# Nanobody mutations against a Pseudomonas syringae glutamine synthetase adenylyltransferase

A tryptophan in a loop, next to strands bearing both hydrophobic side chains and arginines, was the most distinctive residue of this site. The target was glutamine synthetase adenylyltransferase from the Pseudomonas syringae group, possibly just one domain of it, and the binder was a nanobody. All structures here were computed, so every effect on binding is a prediction rather than a measurement.

Target sequence: MAMLISAHLLAAPPRPSADLATCTRSATLLACNDVHGNSYSVATAGSTTWLKGYEVLDKRRWAQTNSRYGQLTFFTGLASDGEAWAGTVQRVGWTTITRVSSSSGTRSKITCSRLNGCR

Starting nanobody: QVQLVESGGGLVRPGGSLRLSCAASGSGFSFYSMGWYRQAPGKQRELVARIDIFGNTDYADSVKGRFTISRDNAKNAVYLQMNSLKPEDTAVYYCNAESARIPGVEYWGQGTQVTVSS

Modelled complex:
């Protein structure tokens, strides 16, 4: 029996739904709104990615920056409710391991593998 | 969770063509960079082609000019058109989805066999 772990059950960055999204795309920006009014955007320059989001349910705005250095990625984020988070991604073969710590004291680990998805 | 299912593999003679398809299920396809990787027996997995969330493409040198990656965000699909196939293209081809939103989140398909032989 496969166990599914929702990203929303972990102390991870906000992950609003993008189902049935309407998007505007350019060479360096993707900005989307979903049918529920959530919005998110991604912009890239060099090895750095900037993300922003708005979550309708909690009226929560957030921003995150990801910086990739080879097999490691560092990321930090902040939300309008004062929550902050930081984490790392390590890539080993077919597997990624993501560790996140938040200002609420929560720590989480997500492992994504070829055969088992993300857990 | 995103599930990826590849199709379109098979046996083809040198010089022939195949078109691989990867169907994605789940939400947020527009926020995934998509890629095709391959692994031949006894060799390390290698990148074949990628297409990011902006539509920019990147190819392995060994396939430039012969392979074309494309995506259809409305159909949640990514494709690999493979022309002028050579025996050295023989491998299992895997679809990959890497989240641009959630660092470290990525998914793989189960793979589809491509065999180029006389």
């Amino acid at each position: 029996m496969a166990m599914l772990i929702s990203a929303h059950l972990l102390a991870a960055p906000p992950r609003p739904s993008a189902d049935l999204a309407t998007c505007t795309r350019s060479a360096t920006l993707l900005a989307c709104n979903d049918v529920h009014g959530n919005s998110y955007s991604v912009a890239t320059a060099g090895s750095t990615t900037w993300l922003k989001g708005y979550e309708v349910l909690d009226k929560r705005r957030w921003a995150q920056t990801n910086s990739r250095y080879g097999q490691l990625t560092f990321f930090t984020g902040l939300a309008s409710d004062g929550e902050a988070w930081a984490g790392t991604v390590q890539r080993v073969g077919w597997t990624t391991i993501t560790r996140v710590s938040s200002s609420s004291g929560t720590r989480s680990k997500i492992t994504c593998s070829r055969l088992n998805g993300c857990r | 969770q995103v599930q990826l299912v590849e199709s379109g593999g098979g046996l083809v003679r040198p010089g022939g063509s195949l078109r691989l398809s990867c169907a994605a299920s789940g939400s947020g396809f527009s926020f995934y960079s998509m890629g095709w990787y391959r692994q031949a027996p006894g060799k390390q997995r290698e990148l074949v082609a990628r297409i990011d969330i902006f539509g920019n493409t990147d190819y392995a040198d060994s396939v430039k000019g012969r392979f074309t990656i494309s995506r259809d965000n409305a159909k949640n699909a990514v494709y690999l058109q493979m022309n002028s196939l050579k025996p050295e293209d023989t491998a299992v081809y895997y679809c990959n989805a890497e989240s641009a939103r959630i660092p470290g989140v990525e998914y793989w398909g189960q793979g589809t066999q491509v065999t180029v032989s006389s």

Residues are numbered sequentially along each chain, without an antibody numbering scheme. Each trial was compared with the working design, the best one up to that point, which was initially the starting nanobody.

## Trial 1: glutamine in place of Glu106

Glutamine in place of Glu106, in CDR3, was predicted to impair binding severely and was not kept. The glutamate had formed a salt bridge with target Arg91 and rested on Thr96, whereas the neutral amide only brushed that area. Binder Glu98 also lost its salt bridge to target Arg68, and binder Gln1 its hydrogen bond to target Cys118. In this background, the glutamine apparently offered little to offset those losses.

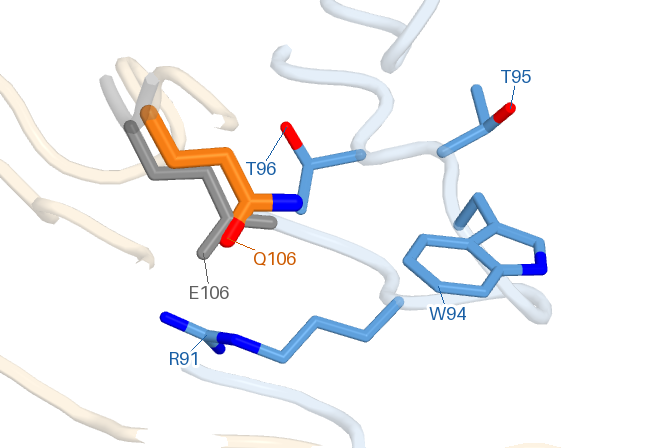
Glutamine (orange) in place of Glu106 (gray), with target Arg91, Trp94, Thr95 and Thr96 in blue. Throughout, dashed lines are the polar contacts of just the one model drawn; the description keeps to bonds found in a majority of the models.

## Trial 2: leucine in place of Phe54

With leucine in place of Phe54, in CDR2, predicted affinity was about the same, and phenylalanine stayed. The ring had covered target Ala27 through Leu30, plus Ala43 and Thr44, while leucine reached only Leu29 and Leu30. Binder Ile53, Arg101 and Pro103 lost contacts too. The contacts did not explain why so much loss cost so little.

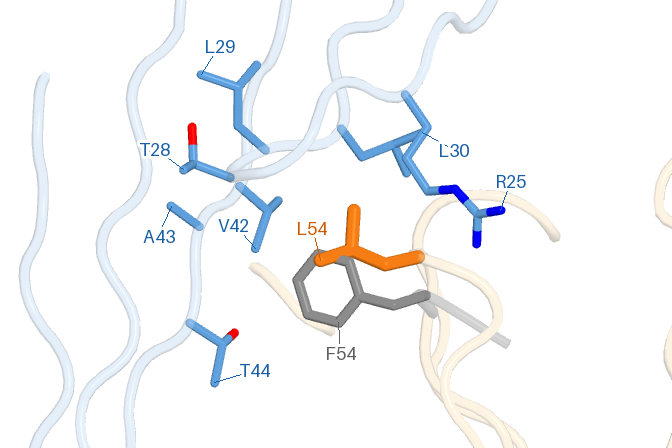
Leucine in place of Phe54, near target Thr28, Leu29, Leu30 and Thr44.

## Trial 3: alanine in place of Phe31

Alanine in place of Phe31, in CDR1, underperformed badly in silico and was discarded. The phenylalanine had sat in a largely hydrophobic patch formed by target Leu30, Cys32, Tyr40, Ser41 and Val42. With only a methyl group there, the nanobody could not be placed reliably on the target, suggesting that the ring served as an anchor.

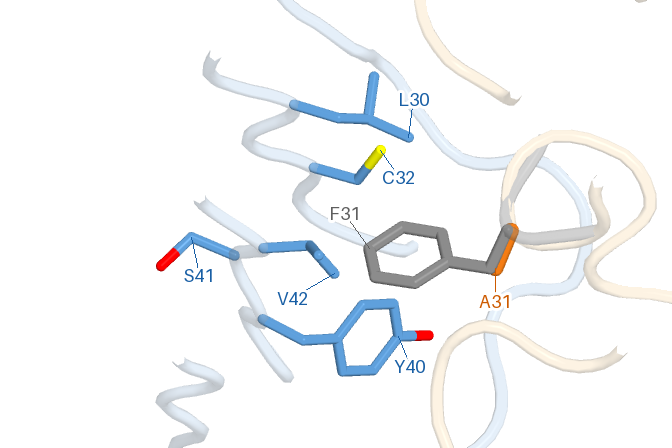
Alanine in place of Phe31, laid onto the earlier design's pose beside target Leu30, Cys32, Tyr40 and Val42.

## Trial 4: aspartate in place of Ser30

The modelled interface improved with aspartate in place of Ser30, and this CDR1 mutation entered the working design. Serine had only grazed target Cys23, Arg25 and Leu30, but the carboxylate formed a salt bridge with Arg25. That charge pairing plausibly helped at this stage, even though binder Arg101 lost its contact with target Leu51.

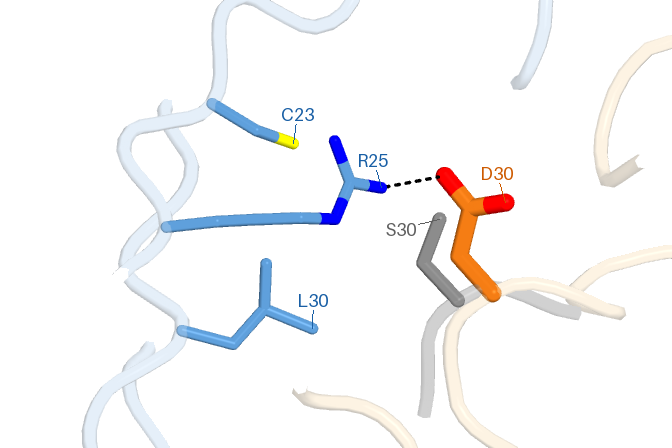
Aspartate in place of Ser30, with target Cys23, Arg25 and Leu30.

## Trial 5: leucine in place of Phe54

Tried alongside Asp30, leucine in place of Phe54 again left predicted binding essentially unchanged and was not adopted. The ring's broad footprint, across target Ala27 to Leu30 and Val42 to Thr44, shrank to Thr28 and Leu29. A smaller hydrophobic side chain therefore seemed sufficient at this CDR2 position.

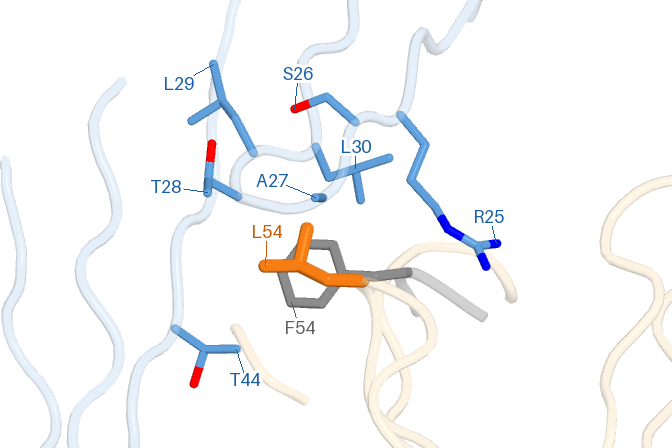
Leucine in place of Phe54, beside target Arg25 through Leu30 and Thr44.

## Trial 6: lysine in place of Ile102

Lysine in place of Ile102, in CDR3, was predicted to diminish binding sharply, so isoleucine remained. It had made only glancing contact with target Ala11, and lysine found no stable partner. So small a change in contacts did not account for the result, although a positive charge may have been poorly suited to a spot that had held a hydrophobic group.

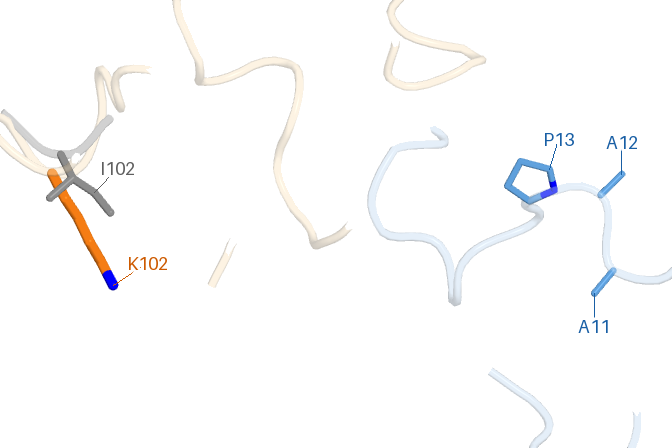
Lysine in place of Ile102, near target Ala11, Ala12 and Pro13.

## Trial 7: aspartate in place of Glu106

Predicted affinity was lower with aspartate in place of Glu106, and the mutation was dropped. The shorter acid preserved the salt bridge with target Arg91 but no longer lay against Thr96. Charge alone was apparently not enough, and the reach provided by one more methylene seemed to matter.

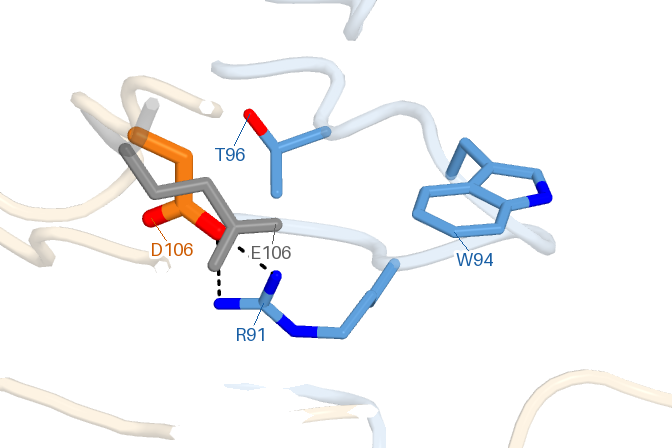
Aspartate in place of Glu106, with target Arg91, Trp94 and Thr96.

## Trial 8: serine in place of Gly104

With serine in place of Gly104, in CDR3, the modelled interface deteriorated greatly, and glycine was retained. Serine preserved glycine's backbone hydrogen bond to target Thr96, while adding contact with Val89 and a hydrogen bond to Thr98. Binder Arg101 and Val105 gained packing as well, but binder Pro103 lost its backbone bond to target Thr98. Glycine can adopt backbone angles that are costly for other residues, so even a small side chain may have disturbed the loop's fit against the strand.

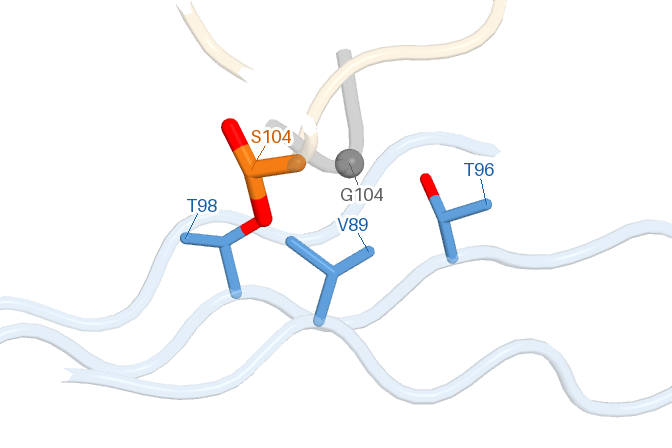
Serine in place of Gly104, with target Val89, Thr96 and Thr98.

## Trial 9: leucine in place of Arg101

Leucine in place of Arg101, in CDR3, was predicted to boost binding and joined Asp30 in the working design. Arginine had hydrogen-bonded to the backbone of target Pro14 and lain against Arg15 and Tyr40. Leucine instead nestled against target Pro16 and Tyr40, and a nonpolar group probably suited those rings better than a positive charge beside Arg15. Gains in CDR1 may also have contributed, as binder Ser27 engaged target Ala18 and binder Phe31 reached target Leu20.

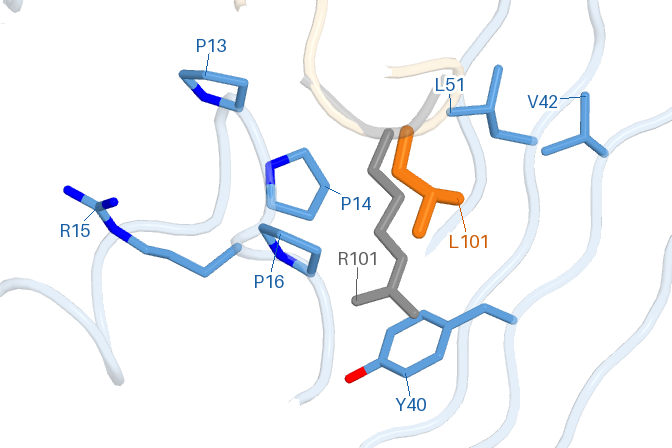
Leucine in place of Arg101, among target Pro14, Arg15, Pro16 and Tyr40.

## Trial 10: leucine in place of Gly104

Predicted affinity was far lower with leucine in place of Gly104, which was rejected. The new side chain touched target Thr73 and Val89, but the backbone hydrogen bond to Thr96 disappeared, as though the added bulk had displaced the loop. Elsewhere, binder Tyr37 gained a hydrogen bond to target Arg91, the recent CDR1 contacts were lost, and binder Arg50 approached the like-charged target Arg68.

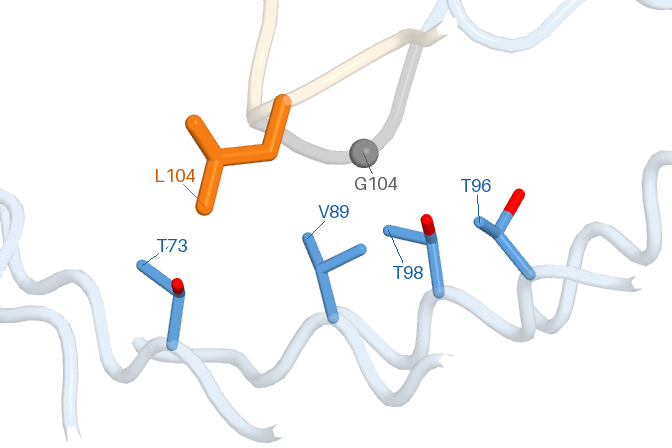
Leucine in place of Gly104, with target Thr73, Val89, Thr96 and Thr98.

## Trial 11: tryptophan in place of Pro103

Tryptophan in place of Pro103, in CDR3, underperformed by a wide margin in silico and was set aside. Proline had rested on target Phe75, with its backbone hydrogen-bonded to Thr98. Tryptophan kept the Phe75 contact and reached target Leu51 and Gln64, but its backbone bonded to Arg15 instead. Binder Phe31 also lost target Tyr40, and binder Arg50 neared target Arg68. The compact, rigid proline probably held a loop shape that the large indole could not.

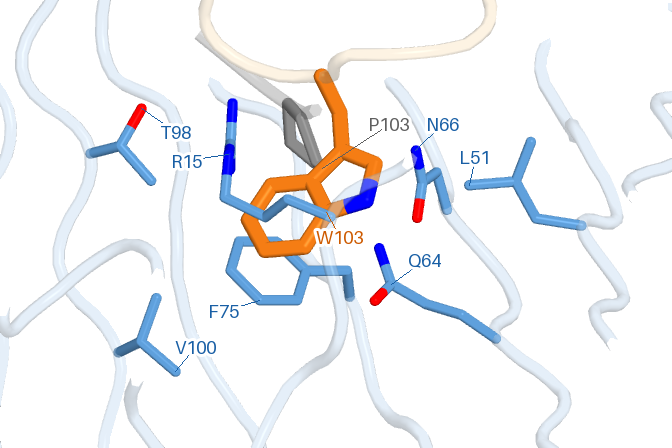
Tryptophan in place of Pro103, among target Arg15, Leu51, Gln64, Phe75 and Thr98.

## Trial 12: proline in place of Ala100

Proline in place of Ala100, in CDR3, was predicted to impair binding and was not carried forward. Alanine had only skimmed target Val42 and Leu51, while proline packed against Val42 and made a backbone hydrogen bond to Asn66. However, packing was lost between binder Ser27 and target Ala18, and between binder Tyr107 and target Cys118. Stiffening the backbone may have helped locally at the expense of the wider fit.

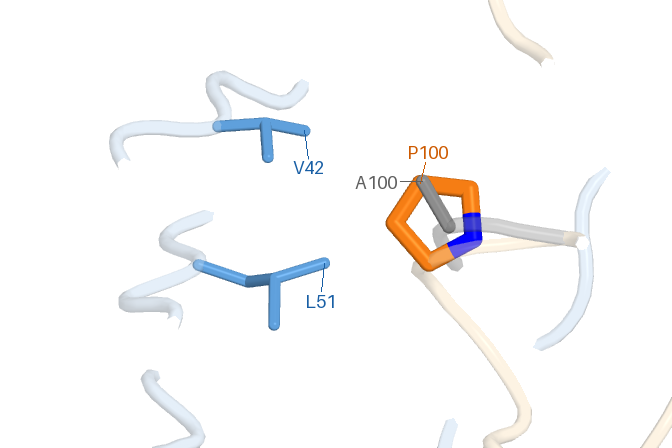
Proline in place of Ala100, beside target Val42 and Leu51.

## Trial 13: tyrosine in place of Ser27

Tyrosine in place of Ser27, in CDR1, performed on a par with the working design in silico, so serine stayed. Serine had touched target Ala18 and hydrogen-bonded to its backbone. Tyrosine gave up that bond but spread across target Ser17, Ala18 and Asp19, in what looked like an even exchange.

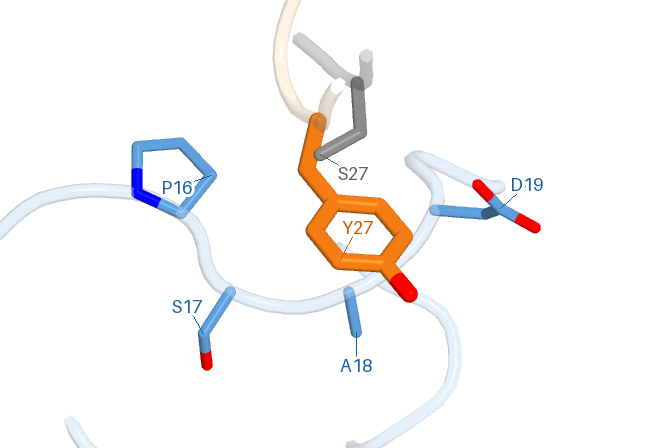
Tyrosine in place of Ser27, along target Pro16 through Asp19.

## Trial 14: glutamine in place of Glu106

On the design carrying Asp30 and Leu101, glutamine in place of Glu106 was predicted to improve binding and was kept. Its amide gave up the salt bridge to target Arg91, but glutamine hydrogen-bonded to Thr96 and the backbones of Trp94 and Cys112 while still lying against Thr96. Binder framework residues Gln39, Arg45 and Trp108 gained contacts around target Gly93 and Trp94, although binder Glu98 again lost target Arg68.

Unlike a carboxylate, an amide can donate hydrogen bonds as well as accept them. This network had not formed in trial 1, which probably explained why the same mutation fared so differently in the two backgrounds.

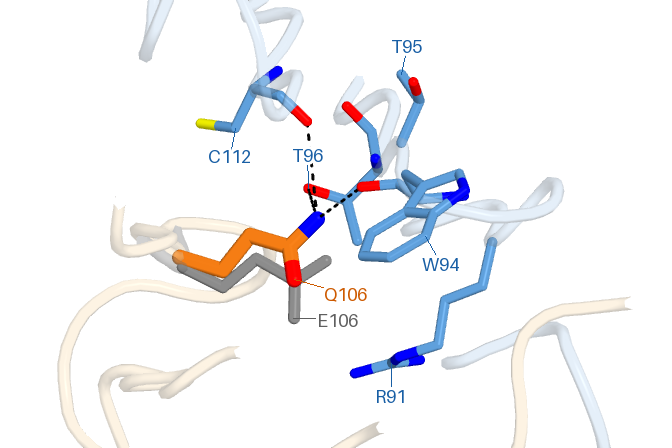
Glutamine in place of Glu106, with target Arg91, Trp94, Thr96 and Cys112.

## Trial 15: serine in place of Asp30

Restoring serine in place of Asp30 made little difference to predicted affinity, and aspartate remained. The salt bridge to target Arg25 and the packing against Leu20 gave way to faint contacts. With Leu101 and Gln106 present, the binder apparently no longer depended on that charge pair.

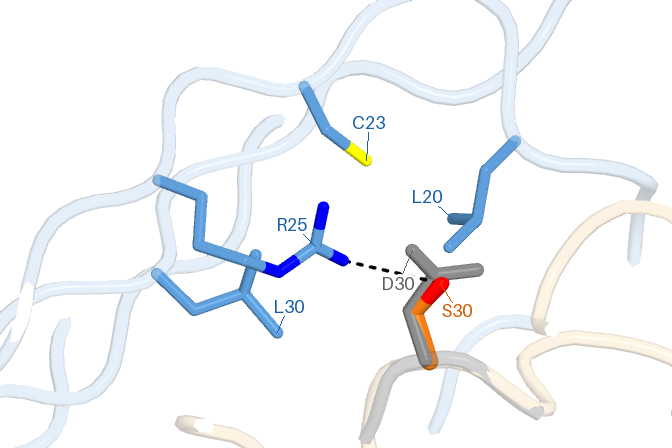
Serine in place of Asp30, near target Leu20, Cys23, Arg25 and Leu30.

## Trial 16: alanine in place of Asp30

The modelled interface was neither better nor worse with alanine in place of Asp30, and the working design stood. Alanine lost the salt bridge and only brushed target Leu20, Arg25 and Leu30, while binder Phe31 picked up target Pro16. This supported the view that the position now tolerated small side chains, polar or not.

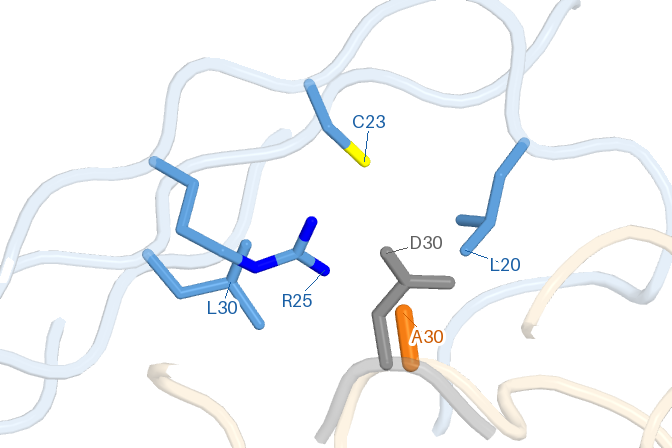
Alanine in place of Asp30, near target Leu20, Cys23, Arg25 and Leu30.

## Trial 17: leucine in place of Gly104

Leucine in place of Gly104, this time alongside Gln106, was predicted to diminish binding greatly and was discarded. It again traded the backbone bond to target Thr96 for contact with Thr73 and Val89. Binder Gln106 also lost its hydrogen bonds to target Thr96 and Cys112, and extra packing by binder Val105 apparently could not compensate.

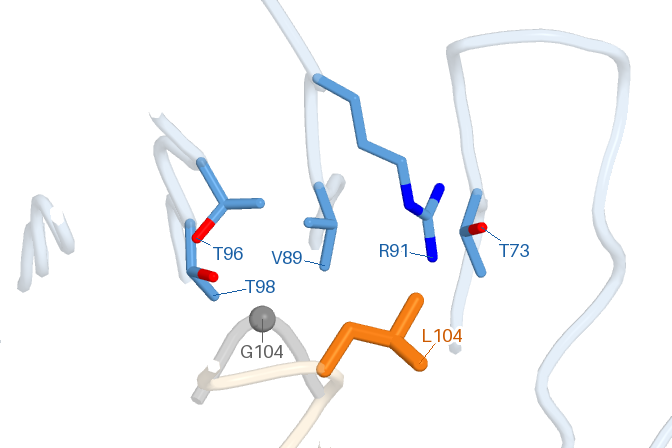
Leucine in place of Gly104, among target Thr73, Val89, Arg91 and Thr96.

## Trial 18: glutamine in place of Gly104

The modelled interface deteriorated markedly with glutamine in place of Gly104, so glycine stayed. Glutamine scarcely met target Val89 and Thr96, the backbone bond to Thr96 was gone, and binder Gln106 lost the same bonds as in trial 17. Since small, hydrophobic and longer polar replacements had all fared poorly, the likely problem was having a side chain at all.

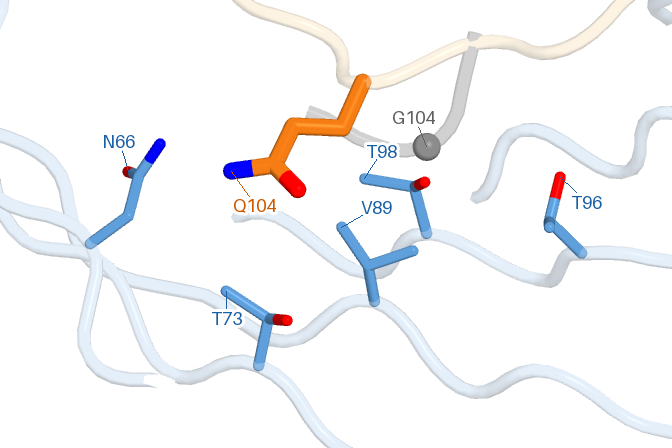
Glutamine in place of Gly104, among target Thr73, Val89, Thr96 and Thr98.

## Trial 19: tryptophan in place of Val105

Predicted binding held roughly steady with tryptophan in place of Val105, in CDR3, and the mutation was not adopted. Valine had lightly touched target Cys112 and Cys118, whereas the indole lay against both and reached Ile110. The position seemed to have room for bulk without rewarding it.

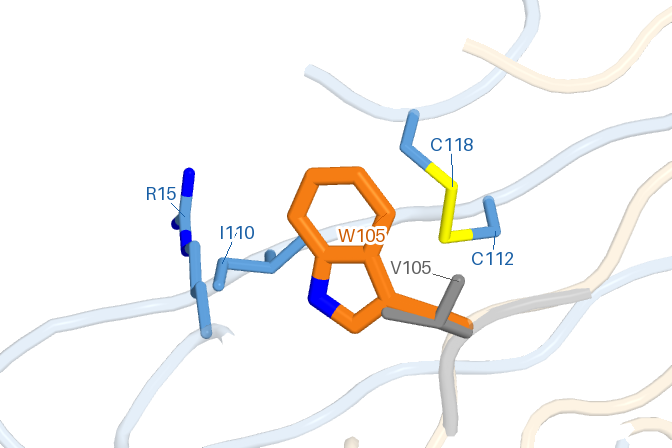
Tryptophan in place of Val105, with target Arg15, Ile110, Cys112 and Cys118.

## The final design: Asp30, Leu101 and Gln106

The best design came from trial 14, with aspartate in place of Ser30, leucine in place of Arg101 and glutamine in place of Glu106. It far outperformed the starting nanobody in silico, and its interface was predicted with confidence.

Final sequence: QVQLVESGGGLVRPGGSLRLSCAASGSGFDFYSMGWYRQAPGKQRELVARIDIFGNTDYADSVKGRFTISRDNAKNAVYLQMNSLKPEDTAVYYCNAESALIPGVQYWGQGTQVTVSS

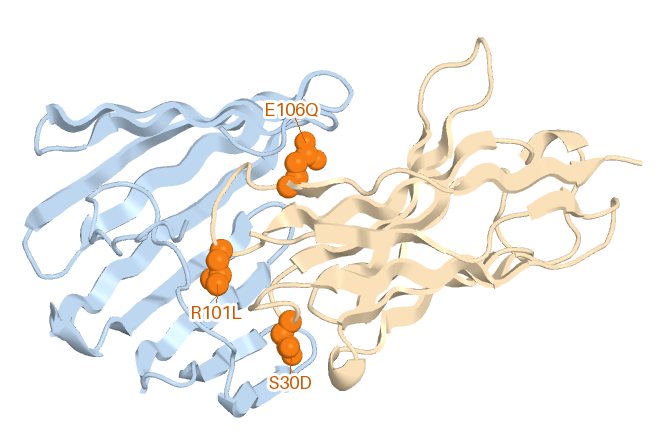
The whole final complex, with the target in pale blue, the binder in pale orange and the side chains that differ from the start as orange spheres.

## What the predictions favored

The predictions favored hydrophobic side chains around target Tyr40 and Val42: the aromatic ring of binder Phe31, and leucine over arginine at binder position 101. They also favored keeping Ile102, Pro103 and Gly104 in CDR3, with the backbones of the last two bonded to target Thr98 and Thr96. At binder position 106, glutamine was preferred once Leu101 was present and the amide could form its hydrogen bonds, whereas the starting background favored glutamate. Binder Gln39, Arg45, Tyr94 and Trp108 surrounded target Trp94, and binder Glu98 paired with target Arg91, though none of these was tested by mutation.

Binder positions 27, 54 and 105 tolerated the size changes tried, and an acid at position 30 helped early but later appeared dispensable. The predictions argued against alanine at binder position 31, proline at 100, lysine at 102, tryptophan at 103, aspartate at 106 and every side chain tried at 104. Above all, they favored preserving the fit of the CDR3 backbone against the target strand over adding side-chain contacts.